Student: The target is a DUF6455 domain-containing protein from Paracoccaceae, possibly just one domain of it, and the binder is a nanobody.

Target: MAEDNYLRWGAIFDERMNIRRQVMDALGIDLPKSIDEETREAIRRSIINCLGCKHTRSCIGWLTLADATGGPPDFCPNKEVLEMLKSKSG

Starting nanobody: QVQLVESGGGLVQAGGSLRLSCAASRSIFGIFLMGWYRQAPGKQRELVADILLGEPLNYADSVKGRFTIARDNAKNTAYLQMNSLKPEDTAVYYCNAESVSNLGGRLWGQGTQVTVSS

Predicted starting complex, target first:
């Protein structure tokens, strides 16, 4: 049914964004108080990348073993974006 | 076609509270940023608060400690809890949303009037 499909897609979006938040938390990335246009576009792209990501199991596994000193995992499509966001957390 | 619907505005006495809601159409997938702006007569529209997914991002200095933004991502709905209202908060409040499916584009609501009487 259309409503069931909508709730399912919303739940998938929410699940992927919770994983994304956990990754950012594990890396110690705080969002800046204000976002310039470059950072806004990077955040948008990072969300799209997580929605299409095929490494979700590896990402969850990485989260169980992660510490803040390791940086983003090499399989992550957002490695460069996350490194950039971390450099702005200063 | 209406894609964002604000509700919860109205007339309230100073010191009172209101809760604004902004519901996005179910046809809009992947809304990652939602926010509230306000415009008083003779003033420029200003950001009141926004929320990235479920994390509050910004508050205007004039509302910090009094207003709280929250979001239910599963329902595409953002809320603005407005406490300790002042006459200076009188304005039309607009909801804004940005989705991954509409890159570079922003959706705006029609606005809801908040009037705070002394």

What is the site like?

Tutor: It is mostly helical, mixing hydrophobic residues such as the target's W9, F13, I43 and I47 with the positive R40 and R44. All structures and changes in binding here are computed, not measured. Numbering is sequential along each chain, and every change is in the nanobody.

Student: What does E55Y+S99T do? E55 in CDR2 grazes the target's R21, and S99 in CDR3 grazes its R44.

Tutor: It is a poorer predicted binder than the start, with no reliable pose. Losing a negative charge near R21 may matter, but either change could be responsible.

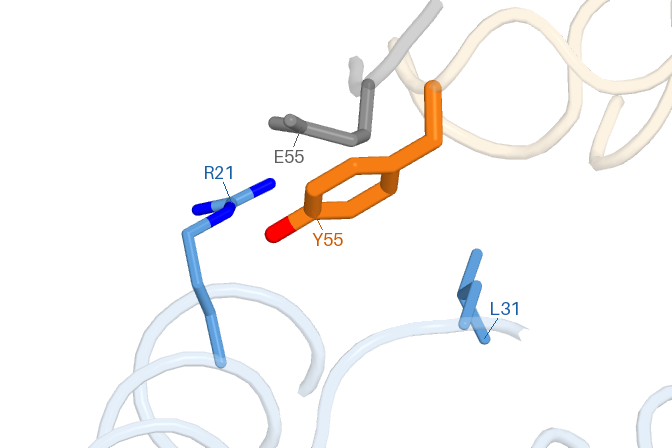
E55Y near the target's R21 and L31, with the old side chain gray, the new one orange and target residues blue. The close-ups each come from a single predicted structure, whose polar contacts are dashed; the text goes by what most predictions agree on, which may be fewer bonds.

Student: And L33T+L52D? L33 in CDR1 brushes the target's R40, while L52 in CDR2 packs against its L31 and I43.

Tutor: The modelled interface deteriorates sharply, leaving the pose uncertain. Aspartate probably suits those hydrophobic neighbours badly, since burying a charge is costly.

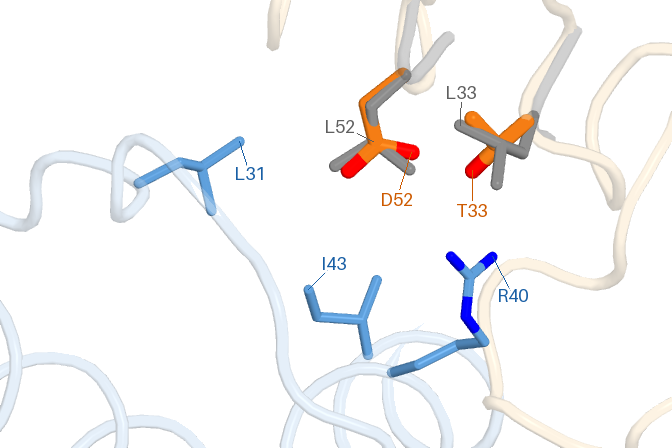
L33T+L52D overlaid on the earlier pose, with the target's L31, R40 and I43.

Student: R26N+F29S alters CDR1, where R26 rests on the target's Y6 and F29 on its W9 and F13.

Tutor: That is predicted to weaken binding, and no dependable pose emerges. Both replacements are small and polar, offering the aromatic rings less to pack against.

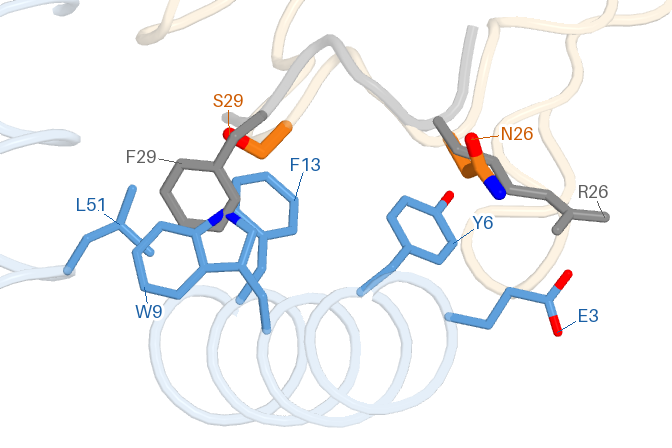
R26N+F29S near the target's Y6, W9 and F13.

Student: What about F29S alone, replacing only the ring against W9 and F13?

Tutor: This too is a poorer predicted binder without a clear pose. F29S is enough to do harm, suggesting that the aromatic packing matters.

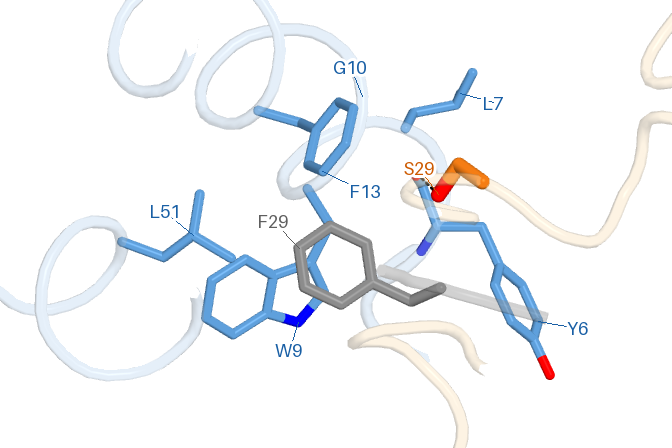
F29S near the target's Y6, W9 and F13.

Student: In G54A+S99D, G54 has no lasting target contact, and S99 only skims R44.

Tutor: Predicted binding weakens greatly, and the nanobody cannot be placed reliably. The contacts don't explain it, though glycine may allow a CDR2 turn that alanine strains.

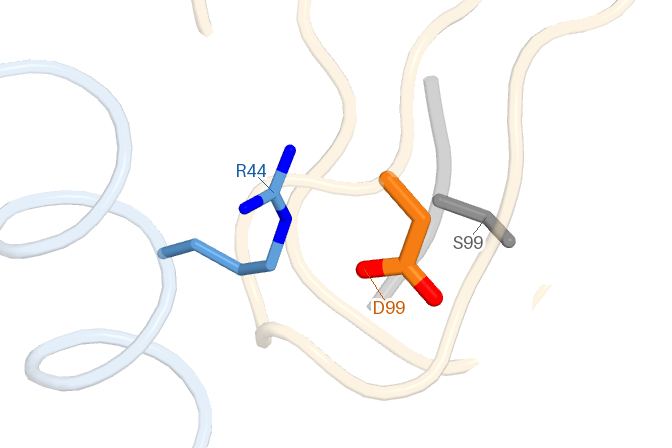
S99D overlaid on the earlier pose, with the target's R44.

Student: How does F32L+L53D fare? F32 lies against the target's R44 and I47, and L53 against its F13 and M17.

Tutor: The modelled interface deteriorates, with no trustworthy pose. One change shrinks a hydrophobic side chain and the other puts charge on a greasy surface, so both are plausible causes.

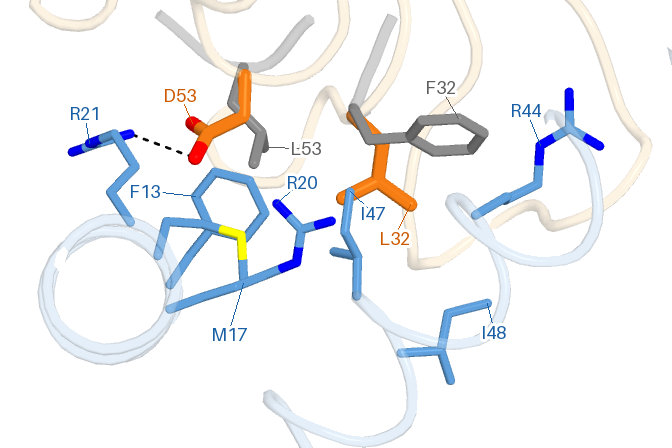
F32L+L53D near the target's F13, M17, R44 and I47.

Student: L52F swaps the leucine against L31 and I43 for another hydrophobic residue.

Tutor: It is predicted to weaken binding, and its pose is unresolved. Hydrophobicity alone seems insufficient, and leucine's size and shape may fit better.

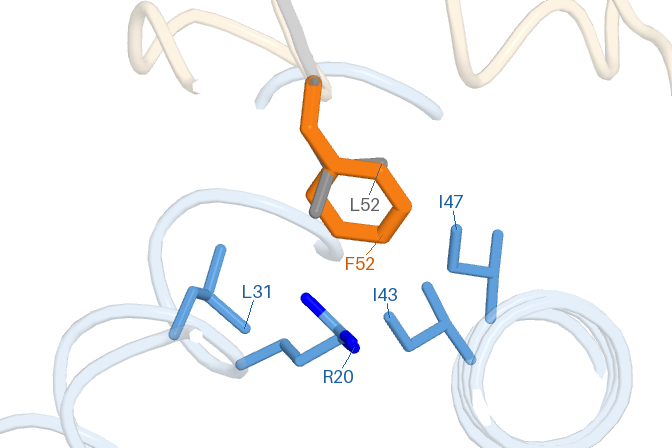
L52F overlaid on the earlier pose, with the target's L31, I43 and I47.

Student: What happens with P56N+L57V in CDR2? P56 makes no consistent contact, and L57 packs against the target's L31 and I35.

Tutor: The modelled interface improves greatly, making this the best design so far. The pose shifts. N56 hydrogen-bonds to the backbone of the target's P32 and packs on I35 and I43, while V57 forms backbone-to-backbone hydrogen bonds with K33 and I35 and touches K33 and S34.

The nanobody's F29 gains Y6, its F32 trades R44 for F13 and I48, and its L53 loses F13. Removing proline may let CDR2 pair with the target's loop, though neither change is isolated.

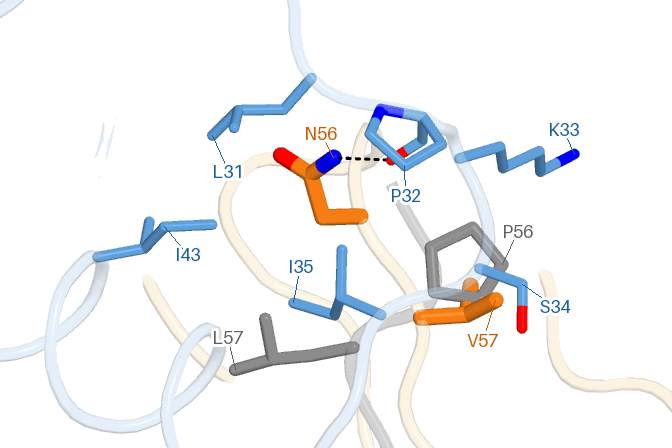
P56N+L57V with the old binder overlaid on the new pose, beside the target's P32, K33, I35 and I43.

Student: Building on that, what about F32V+N56Q? F32 now contacts the target's F13, I47, I48 and L51, and N56 bonds to P32.

Tutor: It is a much poorer predicted binder, lacking a credible pose. Valine probably cannot span that patch, and the longer glutamine may misplace the hydrogen-bonding amide.

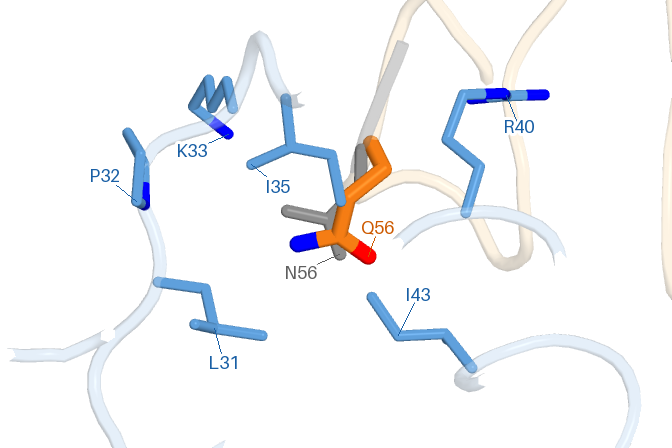
N56Q near the target's P32, I35 and I43.

Student: And N58L? N58 hydrogen-bonds to the target's E37 and leans on R40.

Tutor: This is predicted to strengthen binding and becomes the best design so far. L58 packs against the target's I35, D36, E37 and R40, while V57 loses S34. Broader packing apparently outweighs the hydrogen bond, since even charged residues have carbon stretches that leucine can cover.

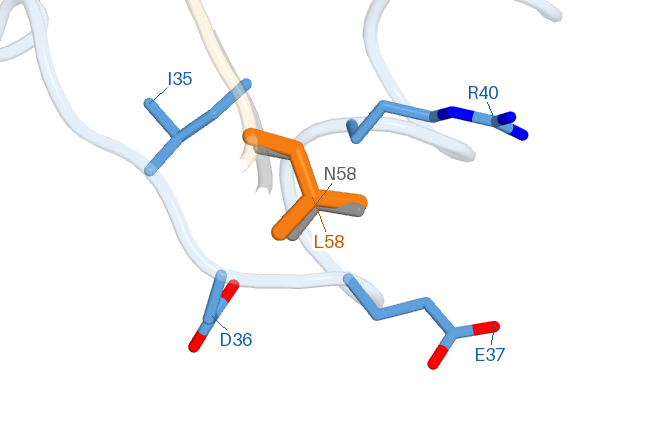
N58L near the target's I35, D36, E37 and R40.

Student: In L53V+V100T, L53 currently touches the target's M17 and I47, and V100 in CDR3 touches F13 and L51.

Tutor: The modelled interface deteriorates markedly. V53 meets F13 and M17 but not I47, and T100 keeps the same partners. Shorter reach at 53 or a hydroxyl among hydrophobic groups at 100 could account for it.

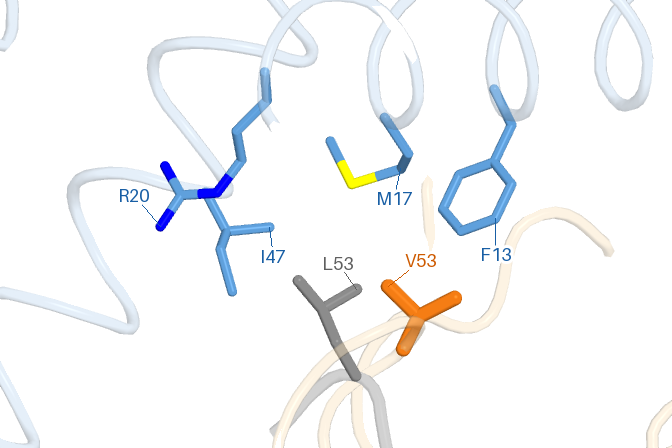
L53V near the target's F13, M17 and I47.

Student: What of V57F+L58E? V57 pairs with the backbone of K33 and I35, and L58 covers I35, D36, E37 and R40.

Tutor: Binding is predicted to weaken substantially, with no settled pose. Glutamate may be repelled by the target's D36 and E37, and the ring might disturb the backbone pairing.

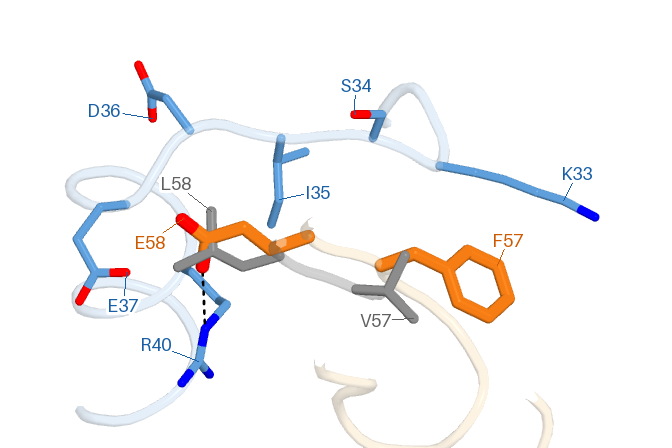
V57F+L58E near the target's K33, I35, D36, E37 and R40.

Student: Next is L33I+E98Y. L33 lightly touches the target's R40 and R44, and E98 in CDR3 forms a salt bridge with R44.

Tutor: That variant is a far poorer predicted binder, and its placement is uncertain. Tyrosine cannot supply the negative charge, a likely cost, though L33I may contribute.

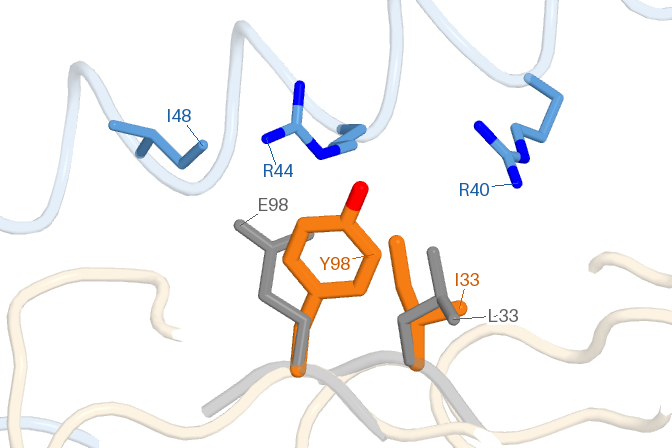
L33I+E98Y overlaid on the earlier pose, with the target's R40, R44 and I48.

Student: How about V57I+L58N, at the two residues lying along the target from K33 to R40?

Tutor: The modelled interface deteriorates severely. I57 holds no stable contact, and N58 touches only R40. Restoring asparagine presumably gives up leucine's packing, but the earlier V57 and N58 combination kept its backbone bonds, so isoleucine may also interfere.

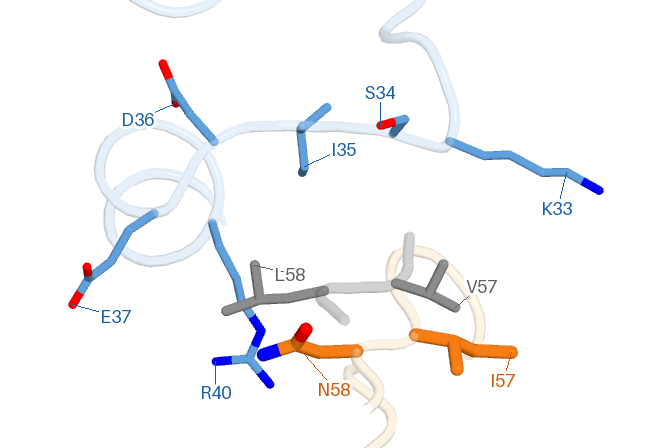
V57I+L58N near the target's K33, I35, E37 and R40.

Student: And V57E+V100W? V57 packs on K33 besides its backbone bonds, and V100 sits against F13 and L51.

Tutor: This is a better predicted binder, and now the best design so far. E57 keeps those contacts and adds a salt bridge to the target's K33. W100 reaches W9 and I12 as well as F13 and L51, and the nanobody's L53 regains F13. Charge pairing and wider hydrophobic coverage could both help, but their shares are unknown.

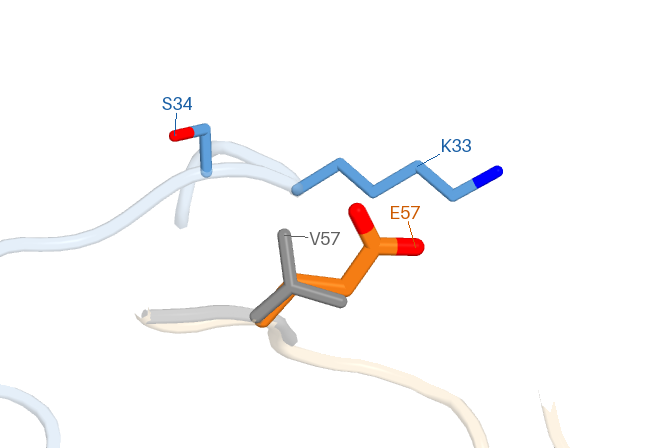
V57E near the target's K33 and S34.

Student: What does D50W+L52F do? D50 packs on and forms a salt bridge with the target's R40, and L52 now contacts R40, I43 and R44.

Tutor: It is predicted to weaken binding drastically, and no convincing pose remains. The charge pair is removed, and two large rings probably crowd the space around R40.

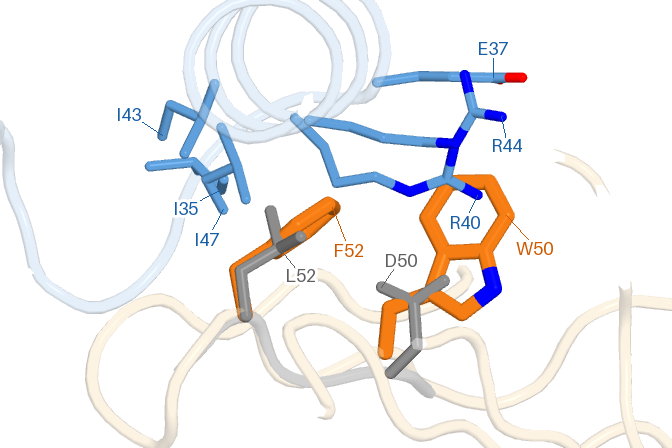
D50W+L52F overlaid on the earlier pose, with the target's R40, I43 and R44.

Student: And S27Y+L52F? S27 has no persistent contact, while L52 has those same three partners.

Tutor: The modelled interface deteriorates. Y27 stays unengaged, while F52 keeps those partners and adds the target's I35 and I47. The nanobody's F29 gains G10 and its L58 gains I35, but its L53 loses I47. The ring may displace its neighbour, so more contacts need not mean a better fit.

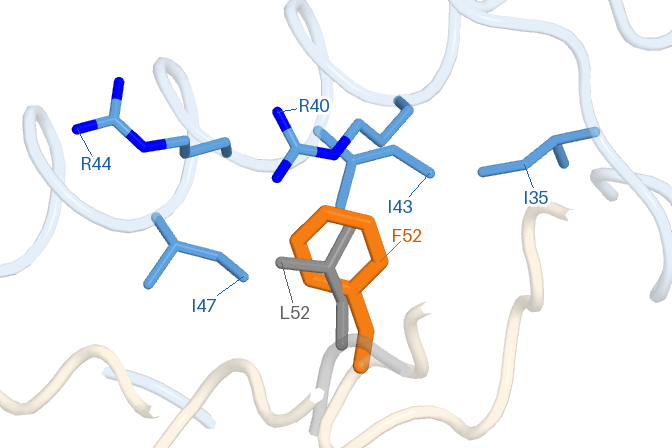
L52F near the target's I35, R40, I43, R44 and I47.

Student: With I31P+F32Y, I31 just brushes the target's F13, and F32 packs against F13, I47, I48 and L51.

Tutor: The result is a considerably poorer predicted binder. P31 makes no regular contact, and Y32 keeps all but F13. In CDR2, N56 loses I43 and E57 loses both backbone bonds. Proline may reshape CDR1, or the hydroxyl may fit badly, disturbing the wider interface.

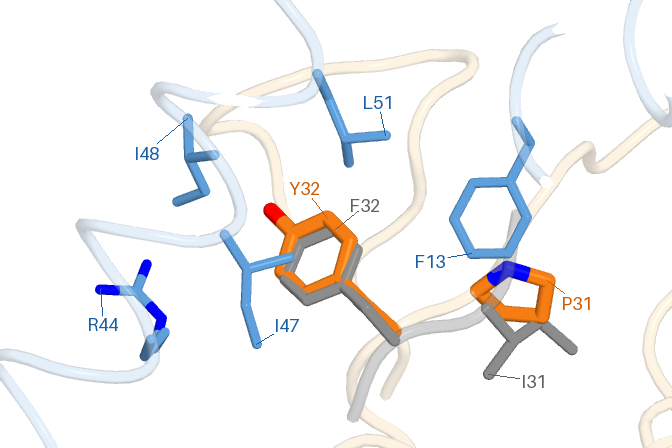
I31P+F32Y near the target's F13, I47, I48 and L51.

Student: What about E57M+L58I? E57 has its backbone bonds and K33 salt bridge, and L58 lies on D36, E37 and R40.

Tutor: Predicted binding weakens a great deal. M57 has no sustained contact, and I58 touches only I35. The nanobody's L33 picks up R44, while its L52 loses R40. Lost charge and altered branching may together loosen the hold on the target's loop.

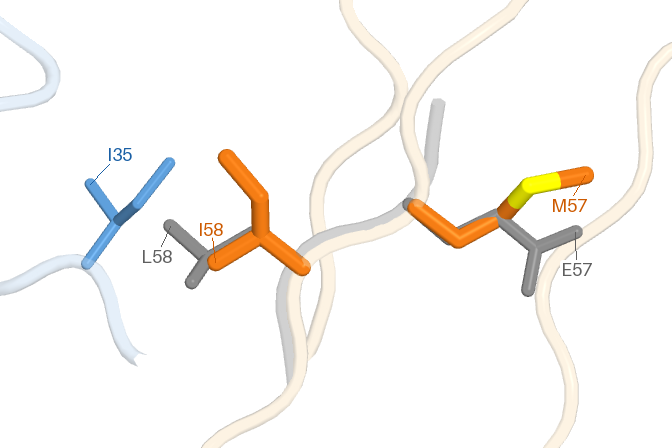
E57M+L58I with the old binder overlaid on the new pose, beside the target's I35.

Student: Which design comes out best overall?

Tutor: The one carrying P56N+L57E+N58L+V100W relative to the start. It is a far better predicted binder, with a confidently modelled interface.

Final nanobody: QVQLVESGGGLVQAGGSLRLSCAASRSIFGIFLMGWYRQAPGKQRELVADILLGENELYADSVKGRFTIARDNAKNTAYLQMNSLKPEDTAVYYCNAESWSNLGGRLWGQGTQVTVSS

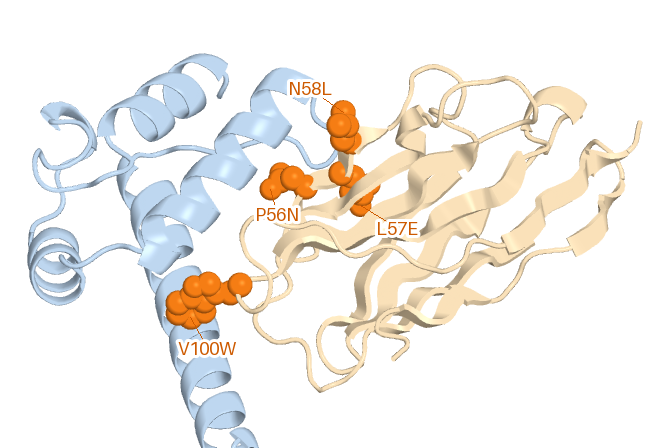
The final complex, with the target pale blue, the binder pale orange and side chains that differ from the start as orange spheres.

Student: So what does this target want from a binder?

Tutor: The predictions favor hydrophobic coverage of its helices: F29 on the target's Y6 and W9, F32 on F13, I47, I48 and L51, L53 on F13, M17 and I47, and W100 on W9, I12, F13 and L51. Leucine suits position 52, against R40, I43 and R44.

Along the target's loop, they favor N56 bonding to P32, backbone pairing from position 57 to K33 and I35, and leucine at 58. Acidic side chains match the target's positive ones: D50 with R40, E55 with R20 and R21, E57 with K33, and E98 with R44.

They argue against serine at 29, phenylalanine at 52 and asparagine at 58. Less certainly, because those changes come in pairs, they discourage shrinking the hydrophobic side chains, putting charge at 52, 53 or 58, and removing the salt bridges.